Scientist: The target is a phage tail protein from Erwiniaceae, possibly only one domain of it.
Target sequence: MNMLWSAKNNVFIPVLMRQQYETAGWDLSDCNEASSELVVKYMGQAPVGKMRISGSNSLPQWGDIPENPAENQQSTDK
Starting nanobody, numbered sequentially along the chain: QVQLQESGGGLVQAGGSLRLSCAASGRTSSIVLMAWFRQTPGKEREFVAAIDWSDGSTLYADSVKGRLTISRGNAKNTVSLQMNVLKPDDTAVYYCAALTITRISIRFYWGQGTQVTVSS
Every structure and binding effect here is computed, not measured. Round one is Leu59→His/Ile106→Val/Phe108→Leu. What do the old residues touch?

Colleague: Leu59, in CDR2, lies against the target's Met1, Ser36, Val39 and Val40. In CDR3, Ile106 rests on Val11 and Trp26, and Phe108 on Met43. The three replacements together are predicted to bind far worse, so the starting design remains the incumbent. The model finds no placement it trusts for the variant, so there are no new contacts to read. One likely contributor is His59, a polar ring where the target offers mostly greasy side chains.

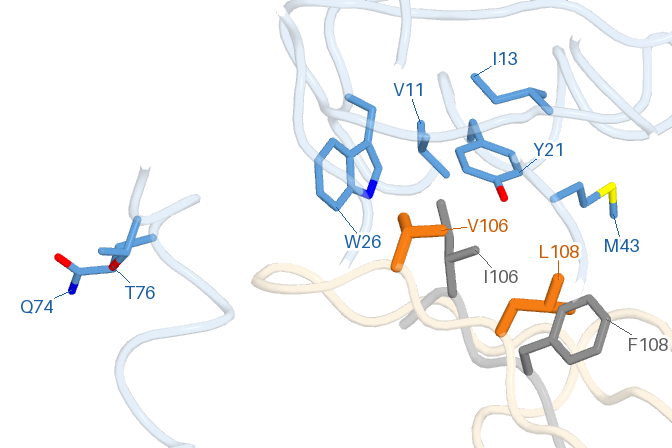
Close-up of Ile106→Val/Phe108→Leu, with old side chains gray, new ones orange and target residues blue, including Val11, Trp26 and Met43. Only one of the repeated predictions is pictured each time, with dashes for its possible hydrogen bonds; only those that persist from model to model count as bonds in the text.

Scientist: Next, Ser57→Asn/Phe108→Tyr. Ser57 is a small CDR2 residue against the target's Met1, and Phe108 still covers Met43. What happens?

Colleague: This pair is expected to hurt badly, and the incumbent stays. Again the modelled complex has no dependable arrangement. Tyrosine keeps the aromatic ring but adds a polar hydroxyl near Met43, and asparagine is bulkier than serine. Either could be at fault, since the two changes were never separated.

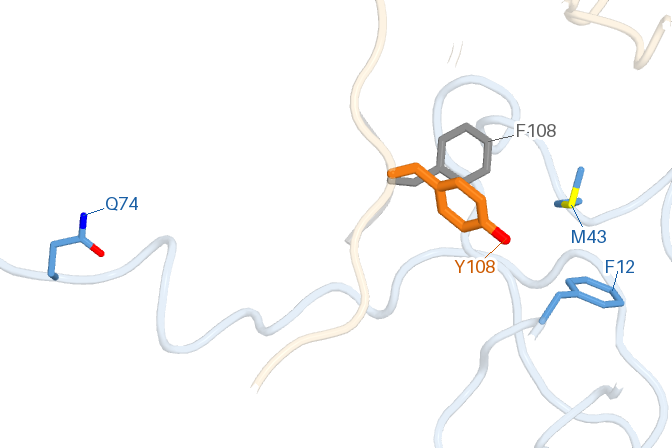
Close-up of Phe108→Tyr, with the target's Phe12, Met43 and Gln74.

Scientist: Then Ser54→Thr/Phe108→Asn. What is at stake?

Colleague: Ser54, in CDR2, only grazes the target's Leu16, while Phe108 has its contact with Met43. The round is predicted to destabilize the complex strongly, and nothing is carried forward. No pose is reliable enough to show what the new residues touch. Asparagine gives up a large hydrophobic surface for a small polar one, which probably suits Met43 poorly; the threonine change looks milder, but its share is unknown.

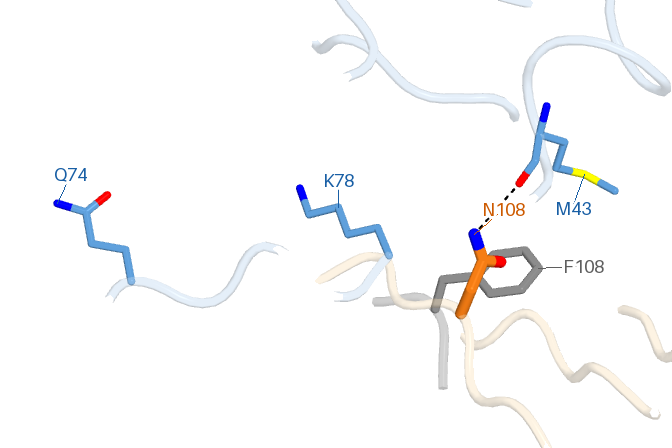
Close-up of Phe108→Asn, with the target's Met43, Gln74 and Lys78.

Scientist: Ile101→Tyr/Phe108→Gln now. Both are in CDR3.

Colleague: Ile101 nestles against the target's Ile13 and Tyr21, and its backbone hydrogen-bonds to Tyr21. Phe108 is the residue over Met43. With both replaced, the design is predicted to bind worse, though the drop is not among the largest. The incumbent is unchanged, and the variant's contacts can't be read with confidence. Glutamine, like asparagine before it, puts a polar group where a hydrophobic one sat, a plausible part of the loss.

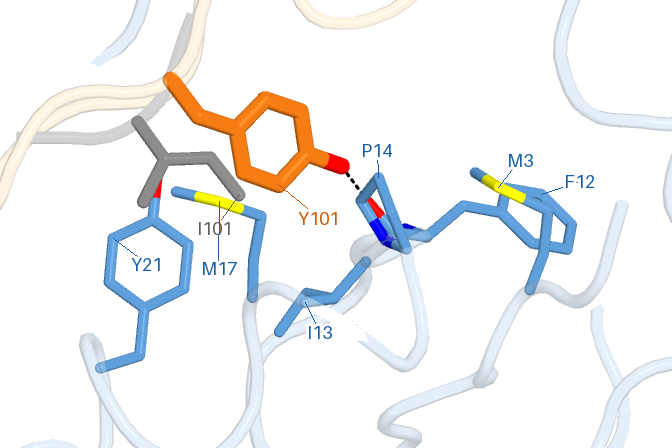
Close-up of Ile101→Tyr, with target residues including Phe12, Ile13, Met17 and Tyr21.

Scientist: Round five stays in CDR3: Ile106→Pro/Arg107→Asp/Phe108→Leu. Ile106 covers the target's Val11 and Trp26, Phe108 covers Met43, and Arg107 has no steady contact. Does the set do anything?

Colleague: It is expected to help, and by a large margin. All three replacements enter the new incumbent. The predicted pose shifts: Ile101 gives up Ile13, keeps Tyr21, picks up Gln20, and now makes its backbone hydrogen bond to Trp26. Arg103 moves from Ala24 onto Trp26, and Thr102 loses its backbone hydrogen bond to Trp26.

Scientist: And the new residues themselves?

Colleague: They touch little. Pro106 brushes Asn10 and Arg52, Leu108 grazes Met43 and Gly44, and Asp107 has no steady contact. So direct contacts don't explain a gain this large. Proline stiffens a backbone, which may favor the shifted loop, but that is an inference. Leu108 isn't enough alone, since it also appeared in round one.

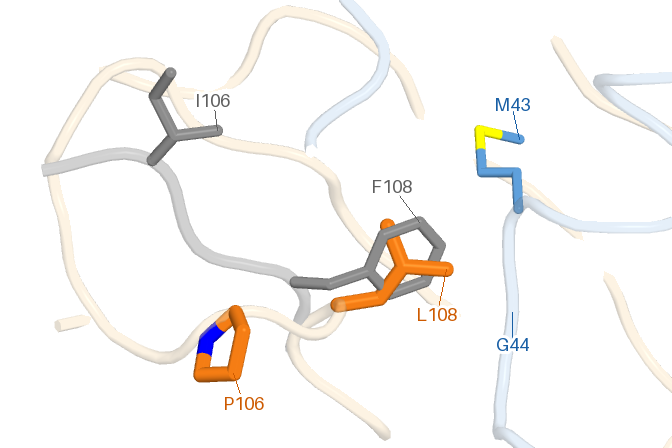
Close-up of Ile106→Pro/Phe108→Leu, the old binder laid onto the new pose, with the target's Met43 and Gly44.

Scientist: From that incumbent, Arg103→Val/Pro106→Tyr/Leu108→Ile. Arg103 lies on the target's Trp26, while Pro106 and Leu108 make only light contacts. How does it fare?

Colleague: Far worse, by prediction, and the incumbent holds. The model no longer places the binder convincingly. Valine removes the positive charge next to Trp26, and tyrosine replaces the rigid proline with something much bulkier. Both are reasonable suspects, but the round can't divide the blame.

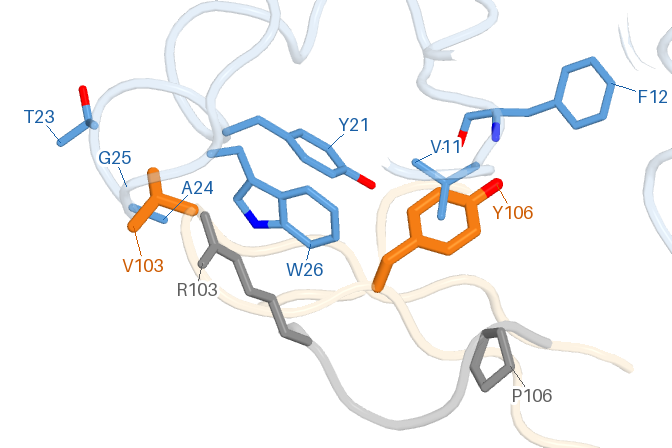
Close-up of Arg103→Val/Pro106→Tyr, the variant laid onto the earlier design's pose, with target residues including Val11, Ala24 and Trp26.

Scientist: Ile104→Ser/Pro106→Gly is next, again in CDR3.

Colleague: Ile104 has no steady contact with the target, and Pro106 just brushes Asn10 and Arg52. Even so, the pair is predicted to destabilize the complex severely, and neither replacement is kept. No trustworthy pose emerges. Contacts alone wouldn't forecast that. Glycine is the most flexible residue and proline the most rigid, so a looser loop is one possible reason.

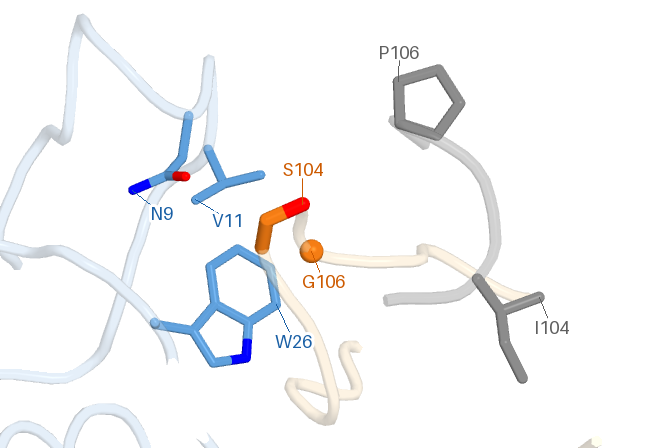
Close-up of Ile104→Ser/Pro106→Gly, the variant laid onto the earlier design's pose, with the target's Asn9, Val11 and Trp26.

Scientist: Now Leu59→Asn/Leu99→Asp/Ile101→Arg. What do those three residues do in the incumbent?

Colleague: Leu59 covers Met1, Ser36, Val39 and Val40 on the target. Leu99, in CDR3, lightly touches Met3, Phe12, Pro14 and Tyr21. Ile101 sits on Gln20 and Tyr21, with its backbone bonded to Trp26. The triple replacement is expected to hurt a great deal; the incumbent survives and the variant has no credible pose. One polar and two charged side chains replace three hydrophobic ones, a likely mismatch with this largely greasy surface.

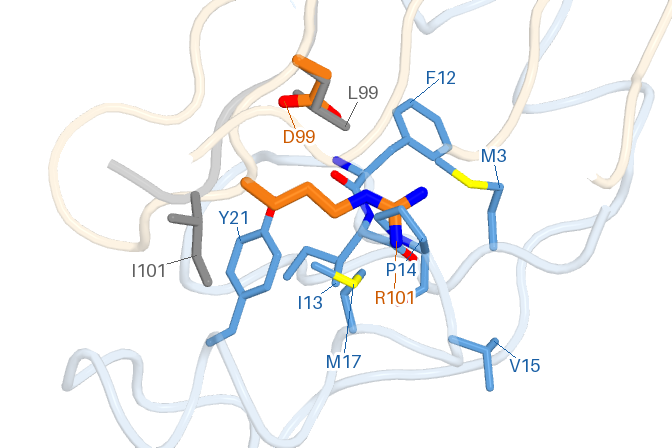
Close-up of Leu99→Asp/Ile101→Arg, the variant laid onto the earlier design's pose, with target residues including Met3, Phe12, Pro14 and Tyr21.

Scientist: Ile51→Leu/Leu59→Met/Thr100→Leu looks gentler. Ile51, in CDR2, skims the target's Met1, Leu59 keeps its four contacts, and the backbone of Thr100, in CDR3, hydrogen-bonds to Tyr21. Is it tolerated?

Colleague: Not fully: it is predicted to bind worse, a plain loss rather than a drastic one, so the incumbent stays. This time the pose is readable. Leu51 still skims Met1, and Met59 keeps Met1, Ser36 and Val39 but loses Val40. Leu100 only grazes Tyr21, without the hydrogen bond. Leu33 comes off Met43, and Ile101 loses its backbone bond to Trp26. Pro106 gains Val11 and Trp26, but that apparently doesn't compensate for the lost hydrogen bonds and packing.

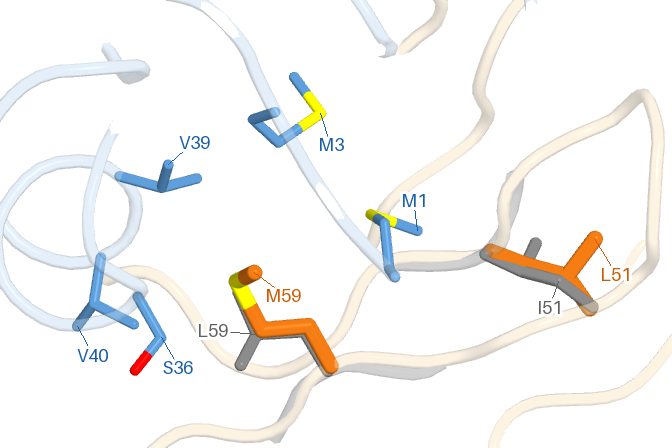
Close-up of Ile51→Leu/Leu59→Met, with target residues including Met1, Val39 and Val40.

Scientist: Asp52→Trp/Arg103→Leu follows. Asp52, in CDR2, rests against Met1 of the target, and Arg103 against Trp26.

Colleague: Together they are predicted to destabilize the complex by a wide margin. Both are dropped, and no solid pose is available. Two charges vanish at once: a small acidic residue becomes a large aromatic one, and the arginine becomes a neutral leucine. Arg103→Val also removed the positive charge in a losing round, so that loss may matter here too.

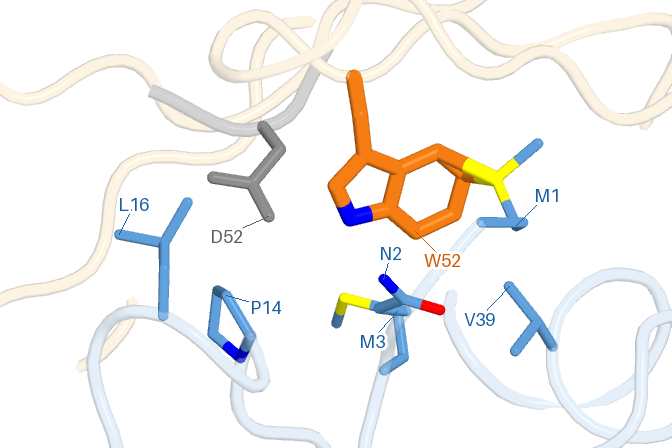
Close-up of Asp52→Trp, with target residues including Met1, Met3, Pro14 and Leu16.

Scientist: Then Arg103→Lys/Asp107→Gly. Arg103 covers the target's Trp26, and Asp107 makes no steady contact. What is the prediction?

Colleague: This pair is predicted to bind better, a clear gain, and both replacements join the incumbent. Lys103 touches Trp26 only lightly, less than arginine did. Gly107 now brushes Arg52, Thr76 and Asp77, and Pro106 settles onto Asn10. Lysine preserves the positive charge, which may be why this change at 103 is tolerated. The contact changes are mixed, though, and don't show which replacement brings the benefit.

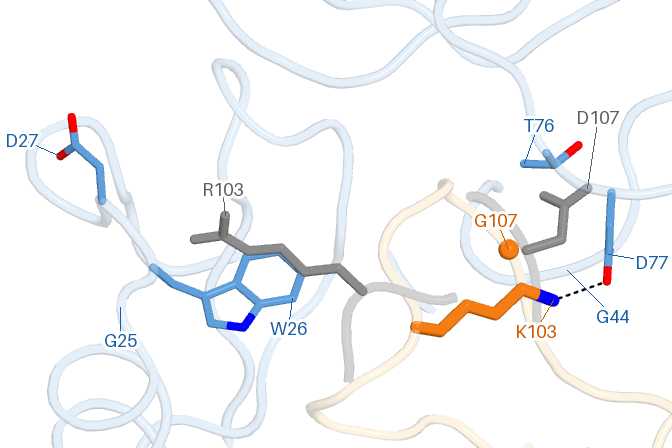
Close-up of Arg103→Lys/Asp107→Gly, with target residues including Trp26, Gly44, Thr76 and Asp77.

Scientist: On the updated incumbent, Leu33→Tyr/Asp52→Gln/Pro106→Val.

Colleague: Leu33, in CDR1, packs among the target's Met1, Met3 and Met43. Asp52 now lightly touches Met1 and Pro14, and Pro106 leans on Asn10 and Ser75. Replacing all three is expected to hurt severely. The incumbent remains, and the modelled variant has no settled position. Valine lacks proline's rigidity, and tyrosine brings bulk and a hydroxyl to a spot lined with methionines. Either may contribute.

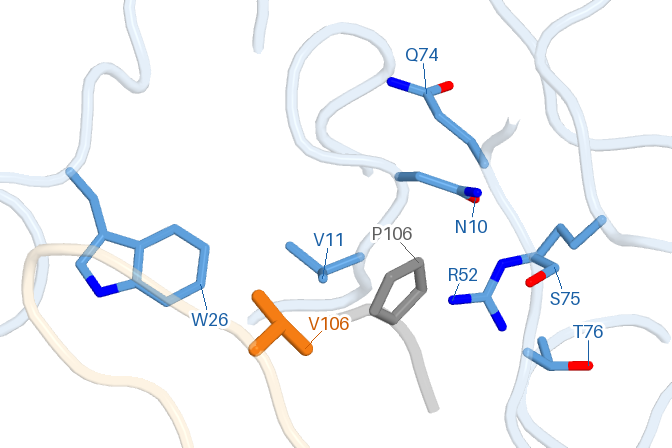
Close-up of Pro106→Val, the variant laid onto the earlier design's pose, with target residues including Asn10, Arg52 and Ser75.

Scientist: Leu33→Asp/Ile51→Leu/Leu108→Tyr comes next. Leu33 has its three methionines, Ile51 skims Met1, and Leu108 now sits properly on the target's Met43. Your reading?

Colleague: The prediction is much weaker binding, so nothing changes in the incumbent. There is no firm pose to inspect. Aspartate places a negative charge among hydrophobic methionines, the most obvious likely problem. Tyrosine at 108 has now been part of two heavy losses, each time alongside other changes.

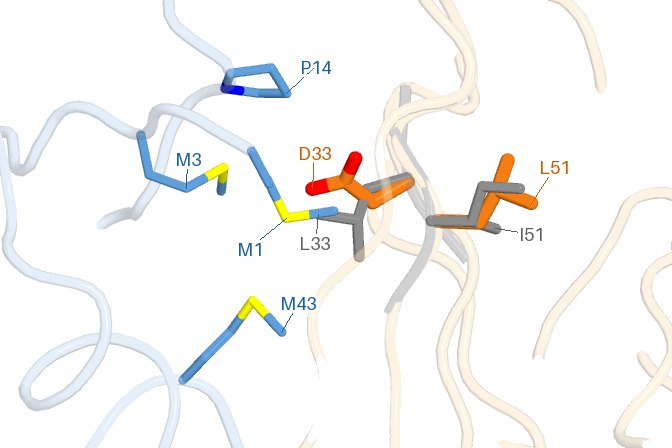
Close-up of Leu33→Asp/Ile51→Leu, the variant laid onto the earlier design's pose, with the target's Met1, Met3, Pro14 and Met43.

Scientist: What about Asp52→Gly/Thr100→Val? Asp52 lightly touches the target's Met1 and Pro14, and Thr100 grazes Tyr21.

Colleague: Small contacts, but a large predicted loss; the incumbent stands. The pose is shifted. Gly52 still brushes Met1 but not Pro14, and Val100 has no steady contact. Ile101 gains Ile13 and Trp26 yet loses Gln20 and its backbone hydrogen bond to Trp26. Lys103 packs more firmly on Trp26, while Pro106 leaves Asn10. Glycine removes the acidic side chain altogether, which may help dislodge the pose, though the traded contacts don't fully account for the size of the drop.

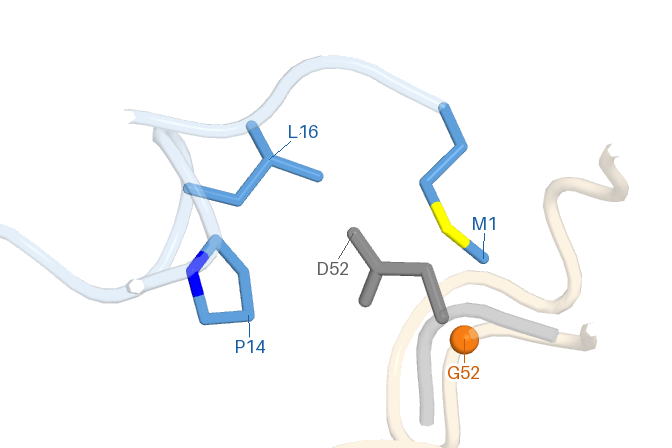
Close-up of Asp52→Gly, with the target's Met1, Pro14 and Leu16.

Scientist: Ser57→Val/Lys103→Asp, then. Ser57 rests on the target's Met1 and Lys103 grazes Trp26.

Colleague: That combination is predicted to destabilize the complex heavily, and neither replacement is retained. The model offers no convincing pose. Aspartate reverses the charge at 103, where only arginine and lysine have appeared in an incumbent, so charge is the likelier culprit. Valine's extra bulk at 57 may add to it.

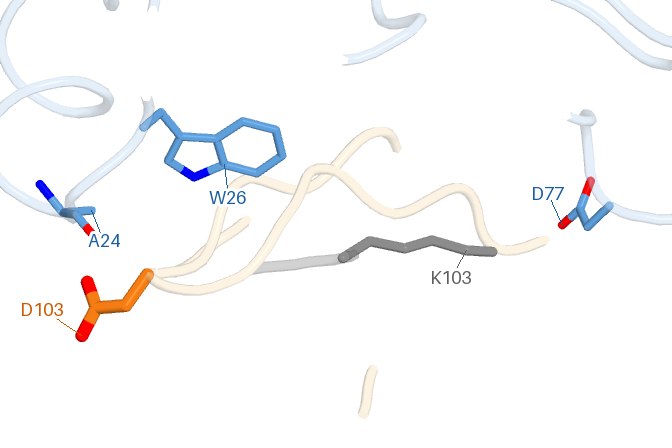
Close-up of Lys103→Asp, the variant laid onto the earlier design's pose, with the target's Ala24, Trp26 and Asp77.

Scientist: Next is Asp52→Asn/Ser54→Leu/Leu99→Ile. Asp52 lightly touches Met1 and Pro14, Ser54 Leu16 and Met17, and Leu99 Met3, Phe12, Pro14 and Tyr21, all on the target.

Colleague: Here the new residues gain contacts, yet the round is expected to hurt badly and the incumbent is kept. Asn52 packs on Met1, Leu54 on Met17 and Ile99 on Met43. But the pose shifts: Leu33 trades Met43 for Pro14, and both Ala50 and Leu59 come away from Met1. The local gains probably cost more packing elsewhere than they return.

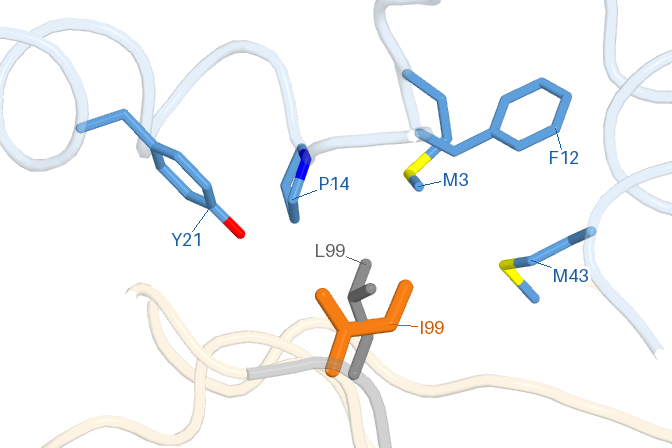
Close-up of Leu99→Ile, with target residues including Met3, Phe12, Pro14 and Met43.

Scientist: And Leu33→Ile/Ser57→Arg/Tyr109→Asp? Leu33 packs on the target's Met1, Met3 and Met43, Ser57 on Met1, and Tyr109, in CDR3, has no steady contact.

Colleague: It is predicted to bind far worse, and the incumbent is unchanged. The variant's pose can't be trusted. Isoleucine is as hydrophobic as leucine and similar in size, so the large, charged arginine at the small Ser57 site is a more likely source of trouble. Asp109 can't be excluded.

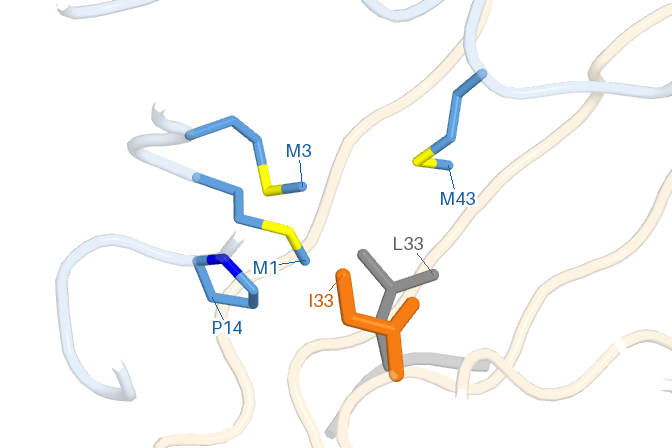
Close-up of Leu33→Ile, with the target's Met1, Met3, Pro14 and Met43.

Scientist: Which design finishes as the overall best?

Colleague: The one from the Arg103→Lys/Asp107→Gly round. Relative to the start it carries Arg103→Lys, Ile106→Pro, Arg107→Gly and Phe108→Leu, and it is predicted to bind far better.
Final design: QVQLQESGGGLVQAGGSLRLSCAASGRTSSIVLMAWFRQTPGKEREFVAAIDWSDGSTLYADSVKGRLTISRGNAKNTVSLQMNVLKPDDTAVYYCAALTITKISPGLYWGQGTQVTVSS

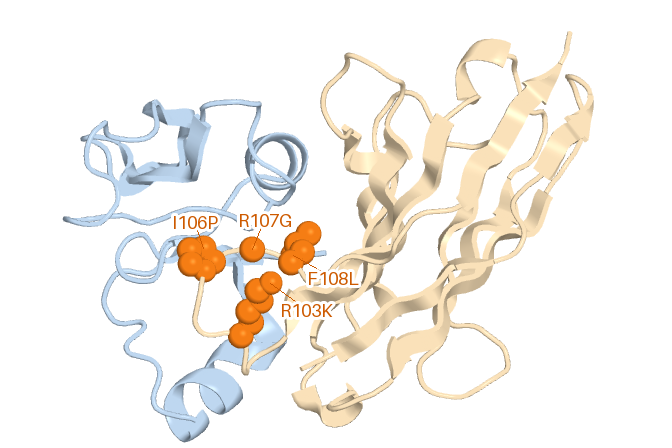
The whole final complex, with the target pale blue, the binder pale orange and the side chains that differ from the start shown as orange spheres.

Scientist: So what does this target want from a binder?

Colleague: The predictions favor a hydrophobic core. Leu33 and Leu59 cover the target's Met1, Met3, Val39, Val40 and Met43, and every replacement at either position was in a losing round. Polar or charged side chains look like the ones to avoid there, but even isoleucine at 33 and methionine at 59 came with losses. Ile101 also looks worth keeping, since tyrosine and arginine both lost.

Scientist: And the rest of CDR3?

Colleague: Favor proline at 106; valine, tyrosine and glycine all sat in losing sets. Keep a positive charge at 103, where valine, leucine and aspartate fared badly. Leucine at 108 works alongside Pro106, whereas tyrosine, asparagine, glutamine and isoleucine did not succeed in their combinations. Glycine at 107 is accepted, though its own effect is unknown.

Scientist: What about CDR2 and the framework?

Colleague: Keep Ser57 small, and leave Asp52 alone: tryptophan, glutamine, glycine and asparagine all came with large losses. The framework residues Phe37, Glu44, Arg45, Phe47 and Trp110 also contact the target, around Val40 to Pro47, but none was varied, so their importance is untested. No replacement was tried by itself, so each of these is a preference to test, not a settled rule.